# Fitting a two-helix minibinder to a response regulator

The surface this minibinder covers is a mostly hydrophobic stretch of helix and loop, edged with charged side chains, on a DNA-binding response regulator from Comamonadaceae. All structures and binding effects described here are computational predictions, not measurements.

Target sequence: MPIRVLLSSKHKAVSEGIAALLRTHHDMDLVGMADGDSGTLALCDEVDPDVVLFGMHSNDAHDLTLMQQMALRHPPINTVAFCSPTDRNAIIEILDAGAKGYVSTTSSIDELMTAIRAAAAGRLYLCQSAASDMMDSVRKARSGDINVRRQLGGREEQVLRLIADGYSSKEIARNLQIAPSTVEVHRRNIMRKVGLHKVADLTRYAIRNQMVSI

Starting binder: SAEEMERLYEEFVEILQRHFERERAIERALPGASPEARRAAFAVIQKRFRRQVHSVRERMQAVAAQ

Structure prediction before any mutation:
């Protein structure tokens, strides 16, 4: 069965171009067009699309609210945000609003069609440029423990190293000439800063991410 | 601070990577399943993803407001 697509955007010429392209794909059925405003929701209720391709401006509160309203439907509407290149924070806001896909206006038509297919299947899609920008942050953080070390105080960093080397809290306390209770405070603060909930997880984290000697 | 903000971006990327890993796991586990069954499985991990993204965005807003 073809994917039922509703196209909603304020940009008429872009909308007409996308509509023409959708008609050339046998697995797509353009079931409606809206103007990127509140009429989009009314049309969703009328035609019950599988996917809404939503042309929007990043950081536009009305557009984000409309996307949230689509995501809060019962059942939720799968949306693909289609907007001009924007910063990482705006992409996070779009995903928090409930988008199943994000595609830049500079992306290829093939990426746009892939995003629609992924969203119809209930999968997340990010276009290559957005994914690359996000993954470059992770690549830099593969010196990865460097960013965690910036968060950690000097004493917390010493404690983490000794955990990685297999020292107990008592041994850490002796090594650093501090009270064992002070070591436990440092362990708790490290766990909070790196987002861990269990002591065993901190030990595994420390071993896996062993601090590089400088 | 800029360092706090960058840490939150890194956390978001980790959330994103784990979500894609969960999607791939579902695809491997349900190779003959109906489209509806696949969508239901994806919906389960989507709820977790949305909660995690929302938490990061709220913390980013708090940092920006300082």
């Amino acid at each position: 069965m073809p994917i039922r697509v509703l196209l909603s955007s304020k940009h008429k010429a872009v909308s007409e171009g996308i509509a023409a392209l959708l008609r050339t794909h046998h697995d797509m059925d353009l079931v409606g067009m809206a103007d990127g405003d509140s009429g989009t929701l009314a049309l969703c209720d009328e035609v019950d699309p599988d996917v809404v391709l939503f042309g929007m401006h990043s950081n536009d509160a009305h557009d984000l609210t409309l996307m949230q309203q689509m995501a809060l439907r019962h059942p939720p509407i799968n949306t693909v945000a289609f907007c001009s290149p924007t910063d990482r924070n705006a992409i996070i806001e779009i995903l928090d609003a409930g988008a199943k896909g994000y595609v830049s206006t500079t992306s290829s038509i093939d990426e746009l069609m892939t995003a629609i297919r992924a969203a119809a299947a209930g999968r997340l899609y990010l276009c290559q440029s957005a994914a690359s920008d996000m993954m470059d942050s992770v690549r830099k953080a593969r010196s990865g423990d460097i960013n965690v070390r910036r968060q950690l105080g000097g004493r917390e960093e010493q404690v983490l190293r000794l955990i990685a080397d297999g020292y107990s809290s008592k041994e850490i306390a002796r090594n650093l000439q501090i009270a064992p209770s002070t070591v436990e405070v440092h362990r708790r603060n490290i766990m909070r800063k790196v987002g861990l909930h269990k002591v065993a997880d901190l030990t595994r984290y420390a071993i896996r991410n062993q601090m590089v000697s400088i | 601070s800029a360092e706090e903000m960058e840490r939150l971006y890194e956390e978001f990327v980790e959330i994103l990577q784990r979500h894609f890993e969960r999607e791939r796991a579902i695809e491997r586990a349900l190779p003959g399943a109906s489209p509806e069954a696949r969508r239901a499985a994806f919906a389960v991990i989507q709820k977790r993803f949305r909660r995690q993204v929302h938490s990061v965005r709220e913390r980013m807003q708090a940092v920006a407001a300082q």

Each variant carries substitutions in the binder and is compared with the reference, the best design up to that point. The starting binder is the first reference.

## The hydrophobic centre and the R88 end

True or false: the F49L variant is predicted to bind less tightly than the reference.

Result: True, and by a wide margin. F49, on the binder's second helix, rests against target L124, which the smaller leucine hardly reaches. The binder shifts, and its V13 and R39 lose contact with target M135 and A121. The ring probably supplies bulk that keeps the helices seated.

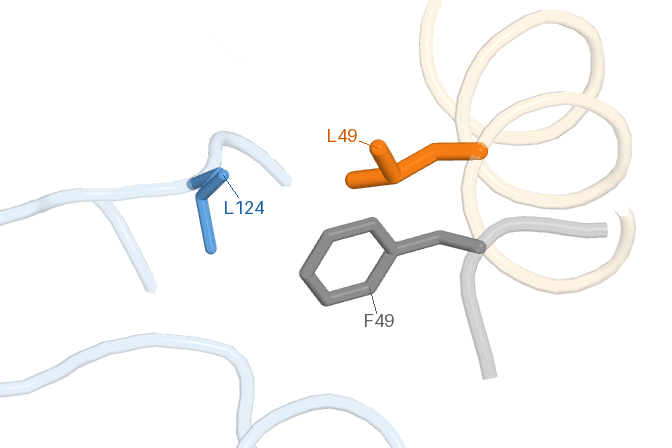
F49L beside target L124, with the old side chain in gray, the new one in orange and target residues in blue. Dashes in these pictures mark polar contacts in a single prediction; only those that persist from model to model count as bonds in the text.

If we introduce Y9F, should we expect the binder to improve?

Result: No, expect a steep decline. Y9, on the first helix, lies against target R88, N89 and I92. With phenylalanine, no reliable binding arrangement emerges. Only a hydroxyl is removed, so that group may suit these partly polar surroundings, although the starting contacts show no hydrogen bond to explain the loss.

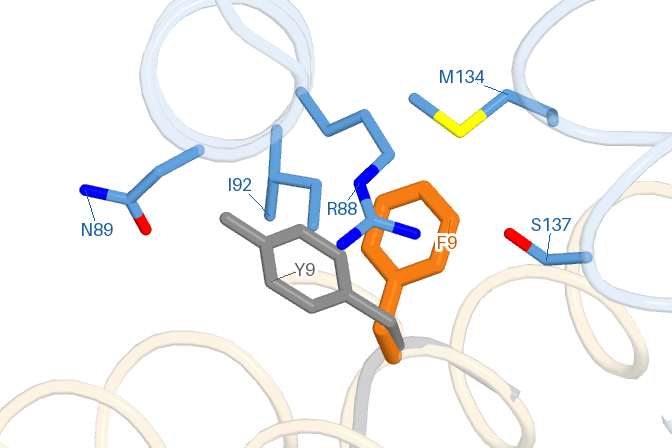
Y9F, overlaid on the reference pose, near target R88, N89, I92 and M134.

For predicted binding, is the variant with Y9K, F12M and E23K an upgrade or a downgrade?

Result: A major downgrade, with no dependable placement on the target. Besides Y9, it gives up the F12 ring that sits against target I92, L95 and M134. It also puts lysines where the reference touches target R88 and R123. Charge repulsion and lost packing are both plausible, but their effects cannot be separated.

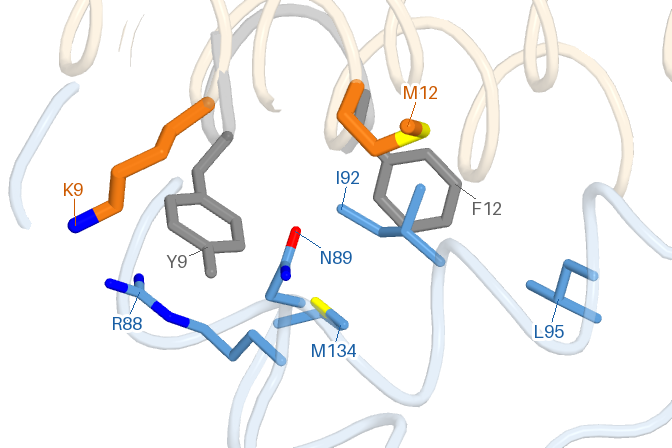
Y9K and F12M, overlaid on the reference pose, near target R88, I92, L95 and M134.

With Y9E, Q17Y and E23H, does the modelled binder still hold onto the target as well as before?

Result: No, it is predicted to hold far less well, and its position is uncertain. Glutamate could in principle pair with target R88, but it lacks the ring of Y9. The other substitutions replace Q17, which touches target M135, and E23, which hydrogen-bonds to the backbone of target L124. Any of the three could be responsible.

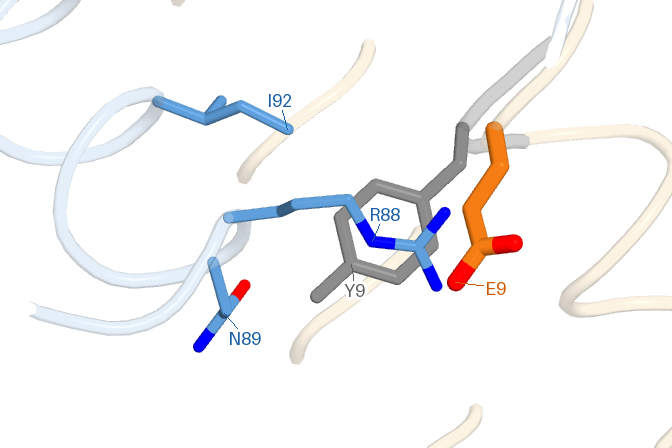
Y9E, overlaid on the reference pose, near target R88, N89 and I92.

## The acidic patch and the R123 loop

True or false: R57L loosens predicted binding.

Result: True, it loosens it greatly. On the second helix, R57 lies across target I92, E93 and D96 and forms a salt bridge with D96. The leucine variant has no convincing bound pose. Leucine could suit I92 but offers the two acids nothing, which suggests that positive charge matters here.

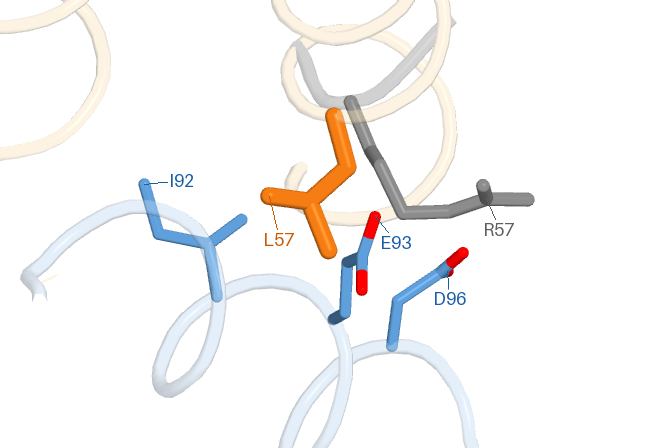
R57L, overlaid on the reference pose, near target I92, E93 and D96.

Should we expect an improvement from F42M?

Result: No, expect a large drop. F42, on the second helix, covers G122 and R123 in a target loop, and the methionine variant cannot be placed with confidence. A flat ring can lie against exposed glycine backbone and an arginine side chain, a fit that flexible methionine may not reproduce.

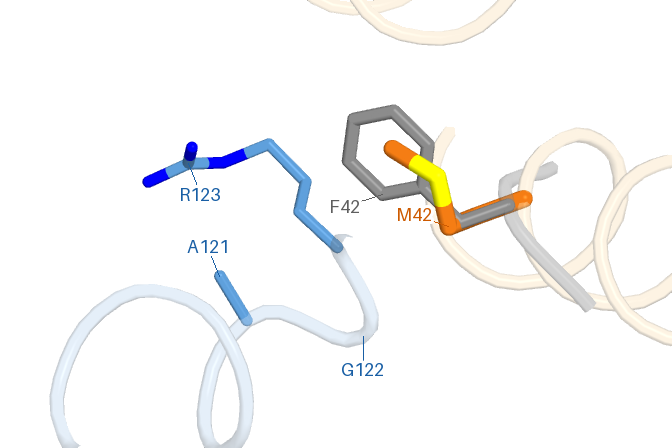
F42M, overlaid on the reference pose, beside target A121, G122 and R123.

Is F42L a predicted upgrade or downgrade?

Result: A severe downgrade, again without a trustworthy pose. Leucine keeps the position hydrophobic, but it is shorter and branched. Alongside F42M, this suggests that covering target G122 and R123 takes the right shape as well as a nonpolar side chain.

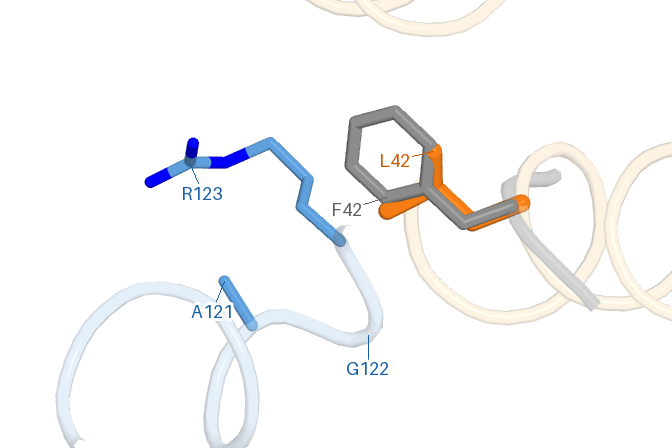
F42L, overlaid on the reference pose, beside target A121, G122 and R123.

Does the variant with L16M, Q17E and F42Y keep its predicted hold on the target?

Result: No, the computed hold is much weaker, and no clear pose emerges. In the reference, L16 touches target L126 and Q17 touches target M135. The variant makes the first more flexible, charges the second and adds a hydroxyl to the ring at 42. It therefore cannot tell us whether tyrosine alone would be tolerated.

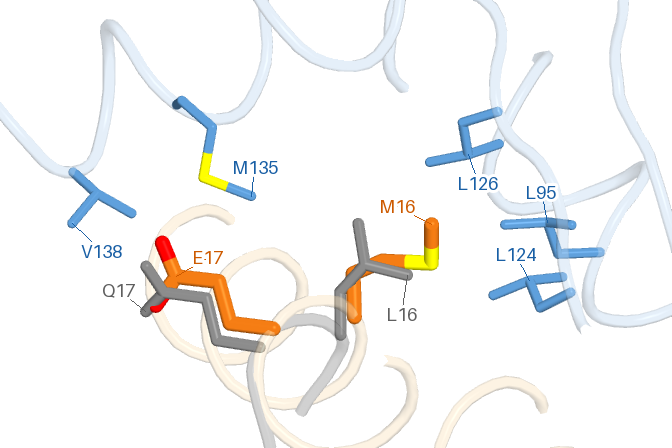
L16M and Q17E, overlaid on the reference pose, near target L124, L126, M135 and V138.

True or false: the E23Q variant is predicted to bind less tightly than the reference.

Result: False; it is predicted to bind more tightly. Like glutamate, Q23 on the first helix touches target R123 and hydrogen-bonds to the backbone of L124. It also settles against L124, while binder F20 gains contact with target L126. A neutral amide is probably easier to bury here than a charge, and E23 had no salt bridge to lose. E23Q is carried forward in the new reference.

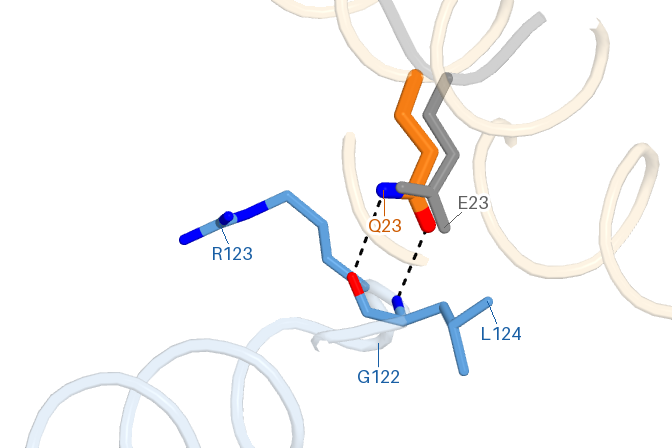
E23Q beside target G122, R123 and L124.

## The second helix and the surroundings of I92

If we introduce R50F, should we expect tighter binding?

Result: No, expect a decline. R50 touches target G98, and phenylalanine reaches both G98 and K100. Binder Q46 also gains a hydrogen bond to the backbone of target G122. These added contacts do not explain the loss, and they show that touching more of the target need not help.

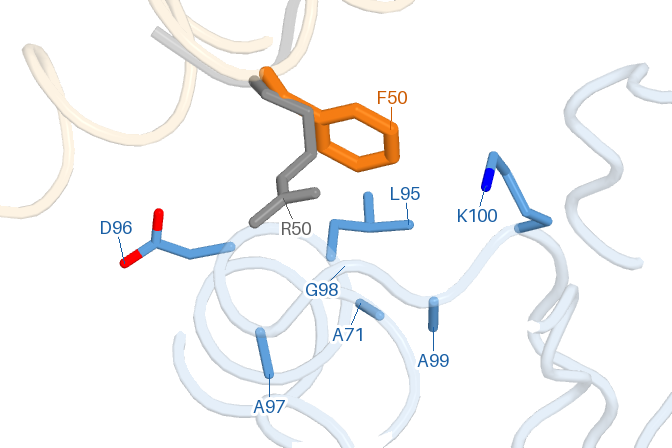
R50F near target D96, G98 and K100.

In the prediction, do V13I, V53I and R57F together make an upgrade or a downgrade?

Result: A large downgrade, with no credible docking arrangement. The isoleucines add bulk where V13 meets target V138 and V53 meets target L95 and D96. Phenylalanine at 57 cannot form the salt bridge with D96. That fits the R57L outcome, though crowding may also contribute.

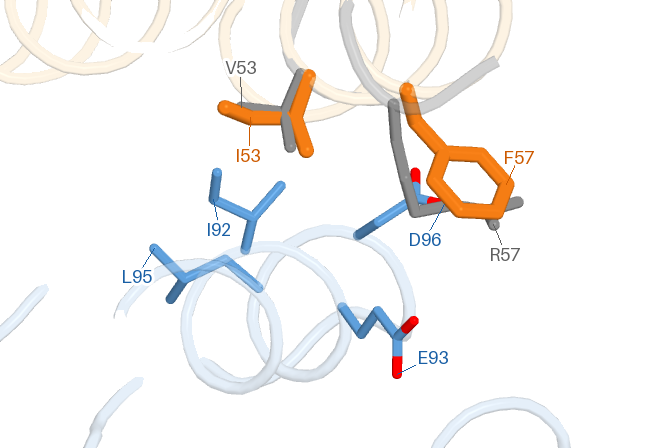
R57F and V53I, overlaid on the reference pose, near target I92, E93, L95 and D96.

With Y9H, Q23M and F42E, is the binder expected to hold on as well as before?

Result: No, far less well. H9 keeps target R88 and hydrogen-bonds to N89, but loses I92. M23 keeps target R123 but loses L124 and its backbone hydrogen bond. E42 trades the ring's packing for a salt bridge with R123. The binder shifts, and its F20 leaves target L126. The new polar bonds apparently do not repay the combined losses.

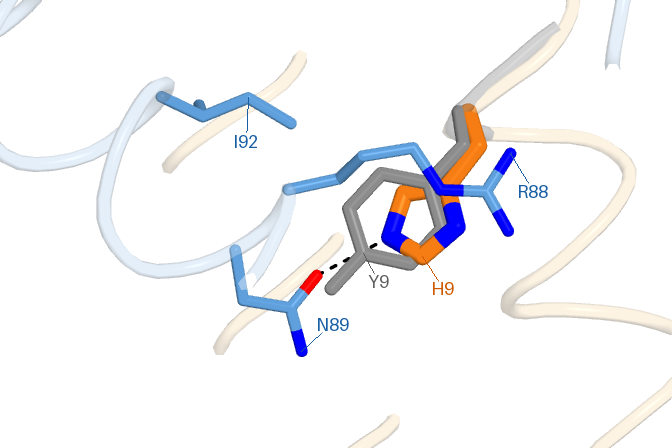
Y9H near target R88, N89 and I92, with the reference binder overlaid on the new pose.

True or false: combining Y9D, E10W and M60E weakens predicted binding.

Result: True, and sharply. D9 forms a salt bridge with target R88, while binder E6 loses its own. W10 lies against target V138 and R142, where glutamate made little contact. Meanwhile, positions 9 and 60 both give up their packing against target I92. Uncovering that hydrophobic residue is a plausible cost, though no substitution is isolated.

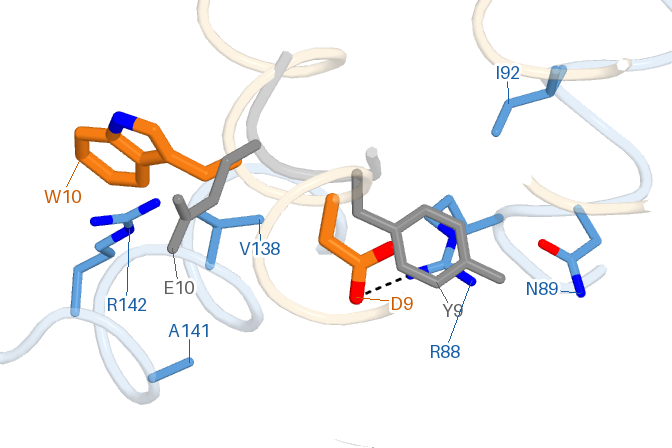
Y9D and E10W near target R88, I92, V138 and R142.

If we introduce Y9F now that Q23 is in place, should we expect improvement?

Result: No, expect another large decline. Y9 rests on target R88 and I92 in this reference, and without its hydroxyl the binder again has no reliable pose. The preference for tyrosine thus appears in both backgrounds.

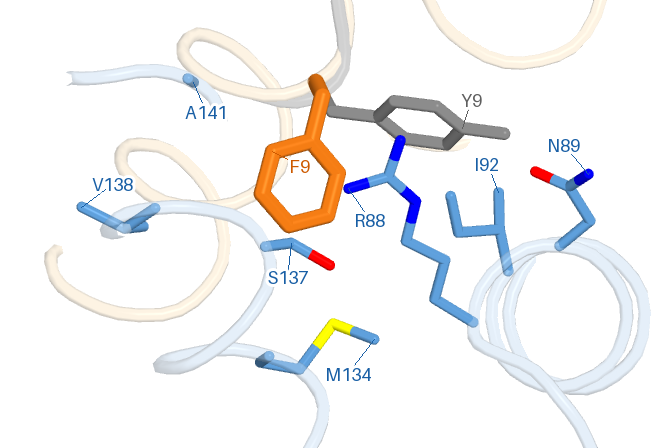
Y9F, overlaid on the reference pose, near target R88, I92, M134 and S137.

## The charged edges and the flanking surface

For modelled binding, is R57Y an upgrade or a downgrade?

Result: A downgrade. The binder adopts a different pose, in which Y57 touches target M135 and R139 and hydrogen-bonds to R139, instead of meeting I92, E93 and D96. The lost salt bridge with D96 may help set the binder's orientation.

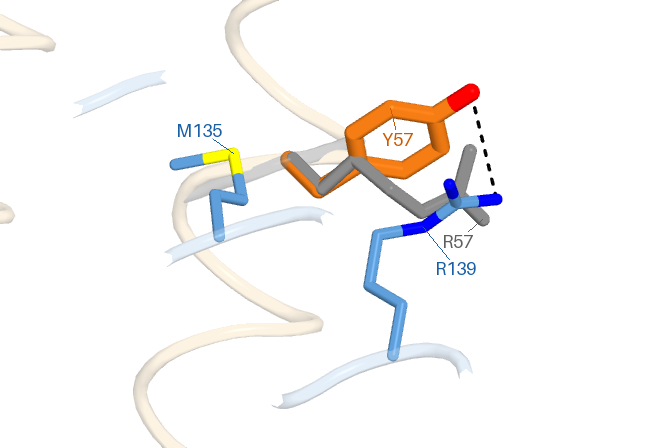
R57Y near target M135 and R139, with the reference binder overlaid on the new pose.

Does the E27I variant hold onto the modelled target as well as before?

Result: No, its predicted hold is far poorer, and its placement is unresolved. E27, on the first helix, lies against target R123 and forms a salt bridge with it. Isoleucine cannot pair with that charge, so this acid seems to do a job that the one at 23 did not.

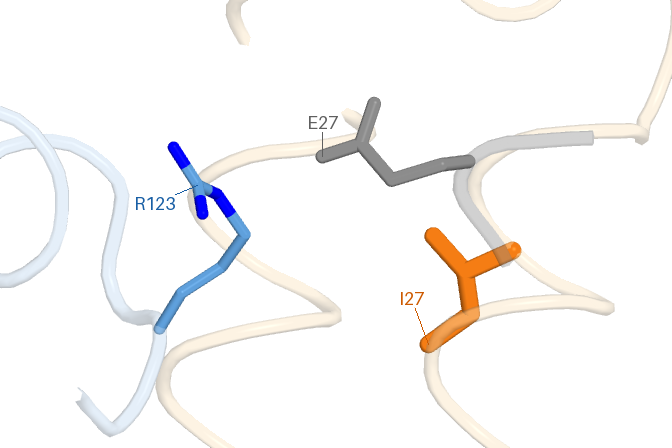
E27I, overlaid on the reference pose, beside target R123.

True or false: the variant with Q17L, A29R and R57K is predicted to bind less tightly than the reference.

Result: False; predicted binding is tighter. Q17 only grazed target M135, whereas the nonpolar L17 nestles against M135, T203 and R204. K57 keeps arginine's contacts and forms salt bridges with both target E93 and D96. R29, like the alanine before it, makes no lasting contact.

The binder also shifts. Its E6 switches from target R88 to R139, its Y9 hydrogen-bonds to the backbone of target M134, and its V13 leaves target V138. Better packing at 17 and charge pairing at 57 are both plausible contributors, but neither is tested alone. All three substitutions enter the new reference.

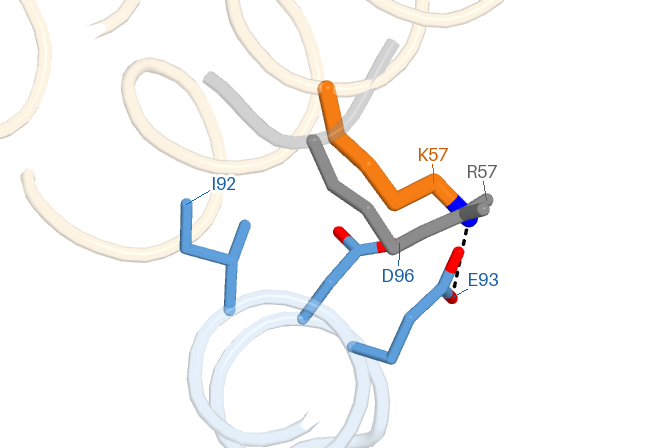
R57K beside target I92, E93 and D96.

If we introduce F42L into this reference, should we expect the binder to improve?

Result: No, expect a large decline. Leucine still touches target R123 but no longer covers G122. Farther away, binder E6 loses its salt bridge with target R139, and binder L17 loses target T203. The ring may therefore help position the whole binder.

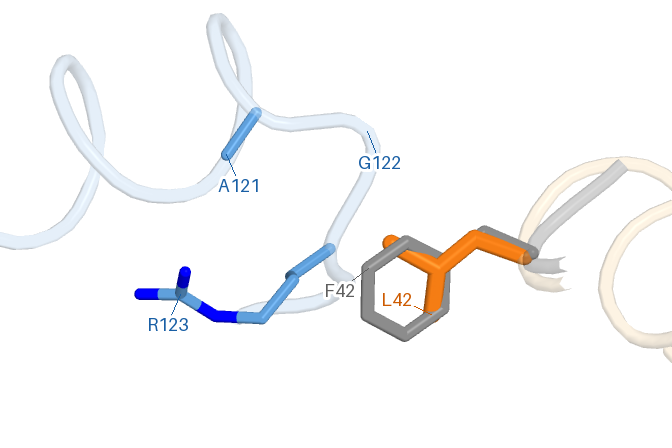
F42L beside target A121, G122 and R123, with the reference binder overlaid on the new pose.

## The whole interface

The best design carries Q17L, E23Q, A29R and R57K. It is predicted to bind far better than the starting binder, with a confidently modelled interface.

Final binder: SAEEMERLYEEFVEILLRHFERQRAIERRLPGASPEARRAAFAVIQKRFRRQVHSVKERMQAVAAQ

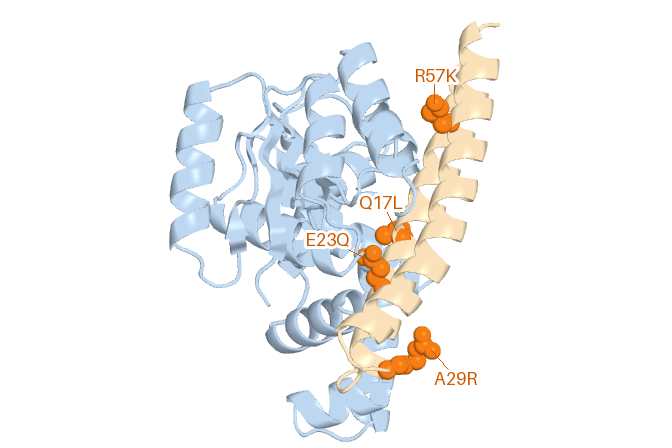
The final complex, with the target in pale blue, the binder in pale orange and the side chains that differ from the start as orange spheres.

## What this target wants from a binder

The predictions favor three aromatic anchors: tyrosine at 9 against target R88, I92 and M134, phenylalanine at 42 over target G122 and R123, and phenylalanine at 49 on target L124. Binder F12, V13, L16, L17 and F20 cover the hydrophobic centre, which includes target L95, L126 and M135, although none of these positions is varied alone.

Around that centre, they favor a neutral amide at 23 to bond with the target's L124 backbone, an acid at 27 facing target R123, and a long, positively charged side chain at 57 facing target E93 and D96.

The changes to avoid, by these predictions, are removing the hydroxyl at 9, replacing the rings at 42 or 49 with aliphatic side chains, losing the charge at 27 or 57, and putting phenylalanine at 50. Variants that gain salt bridges while giving up established packing also fare poorly.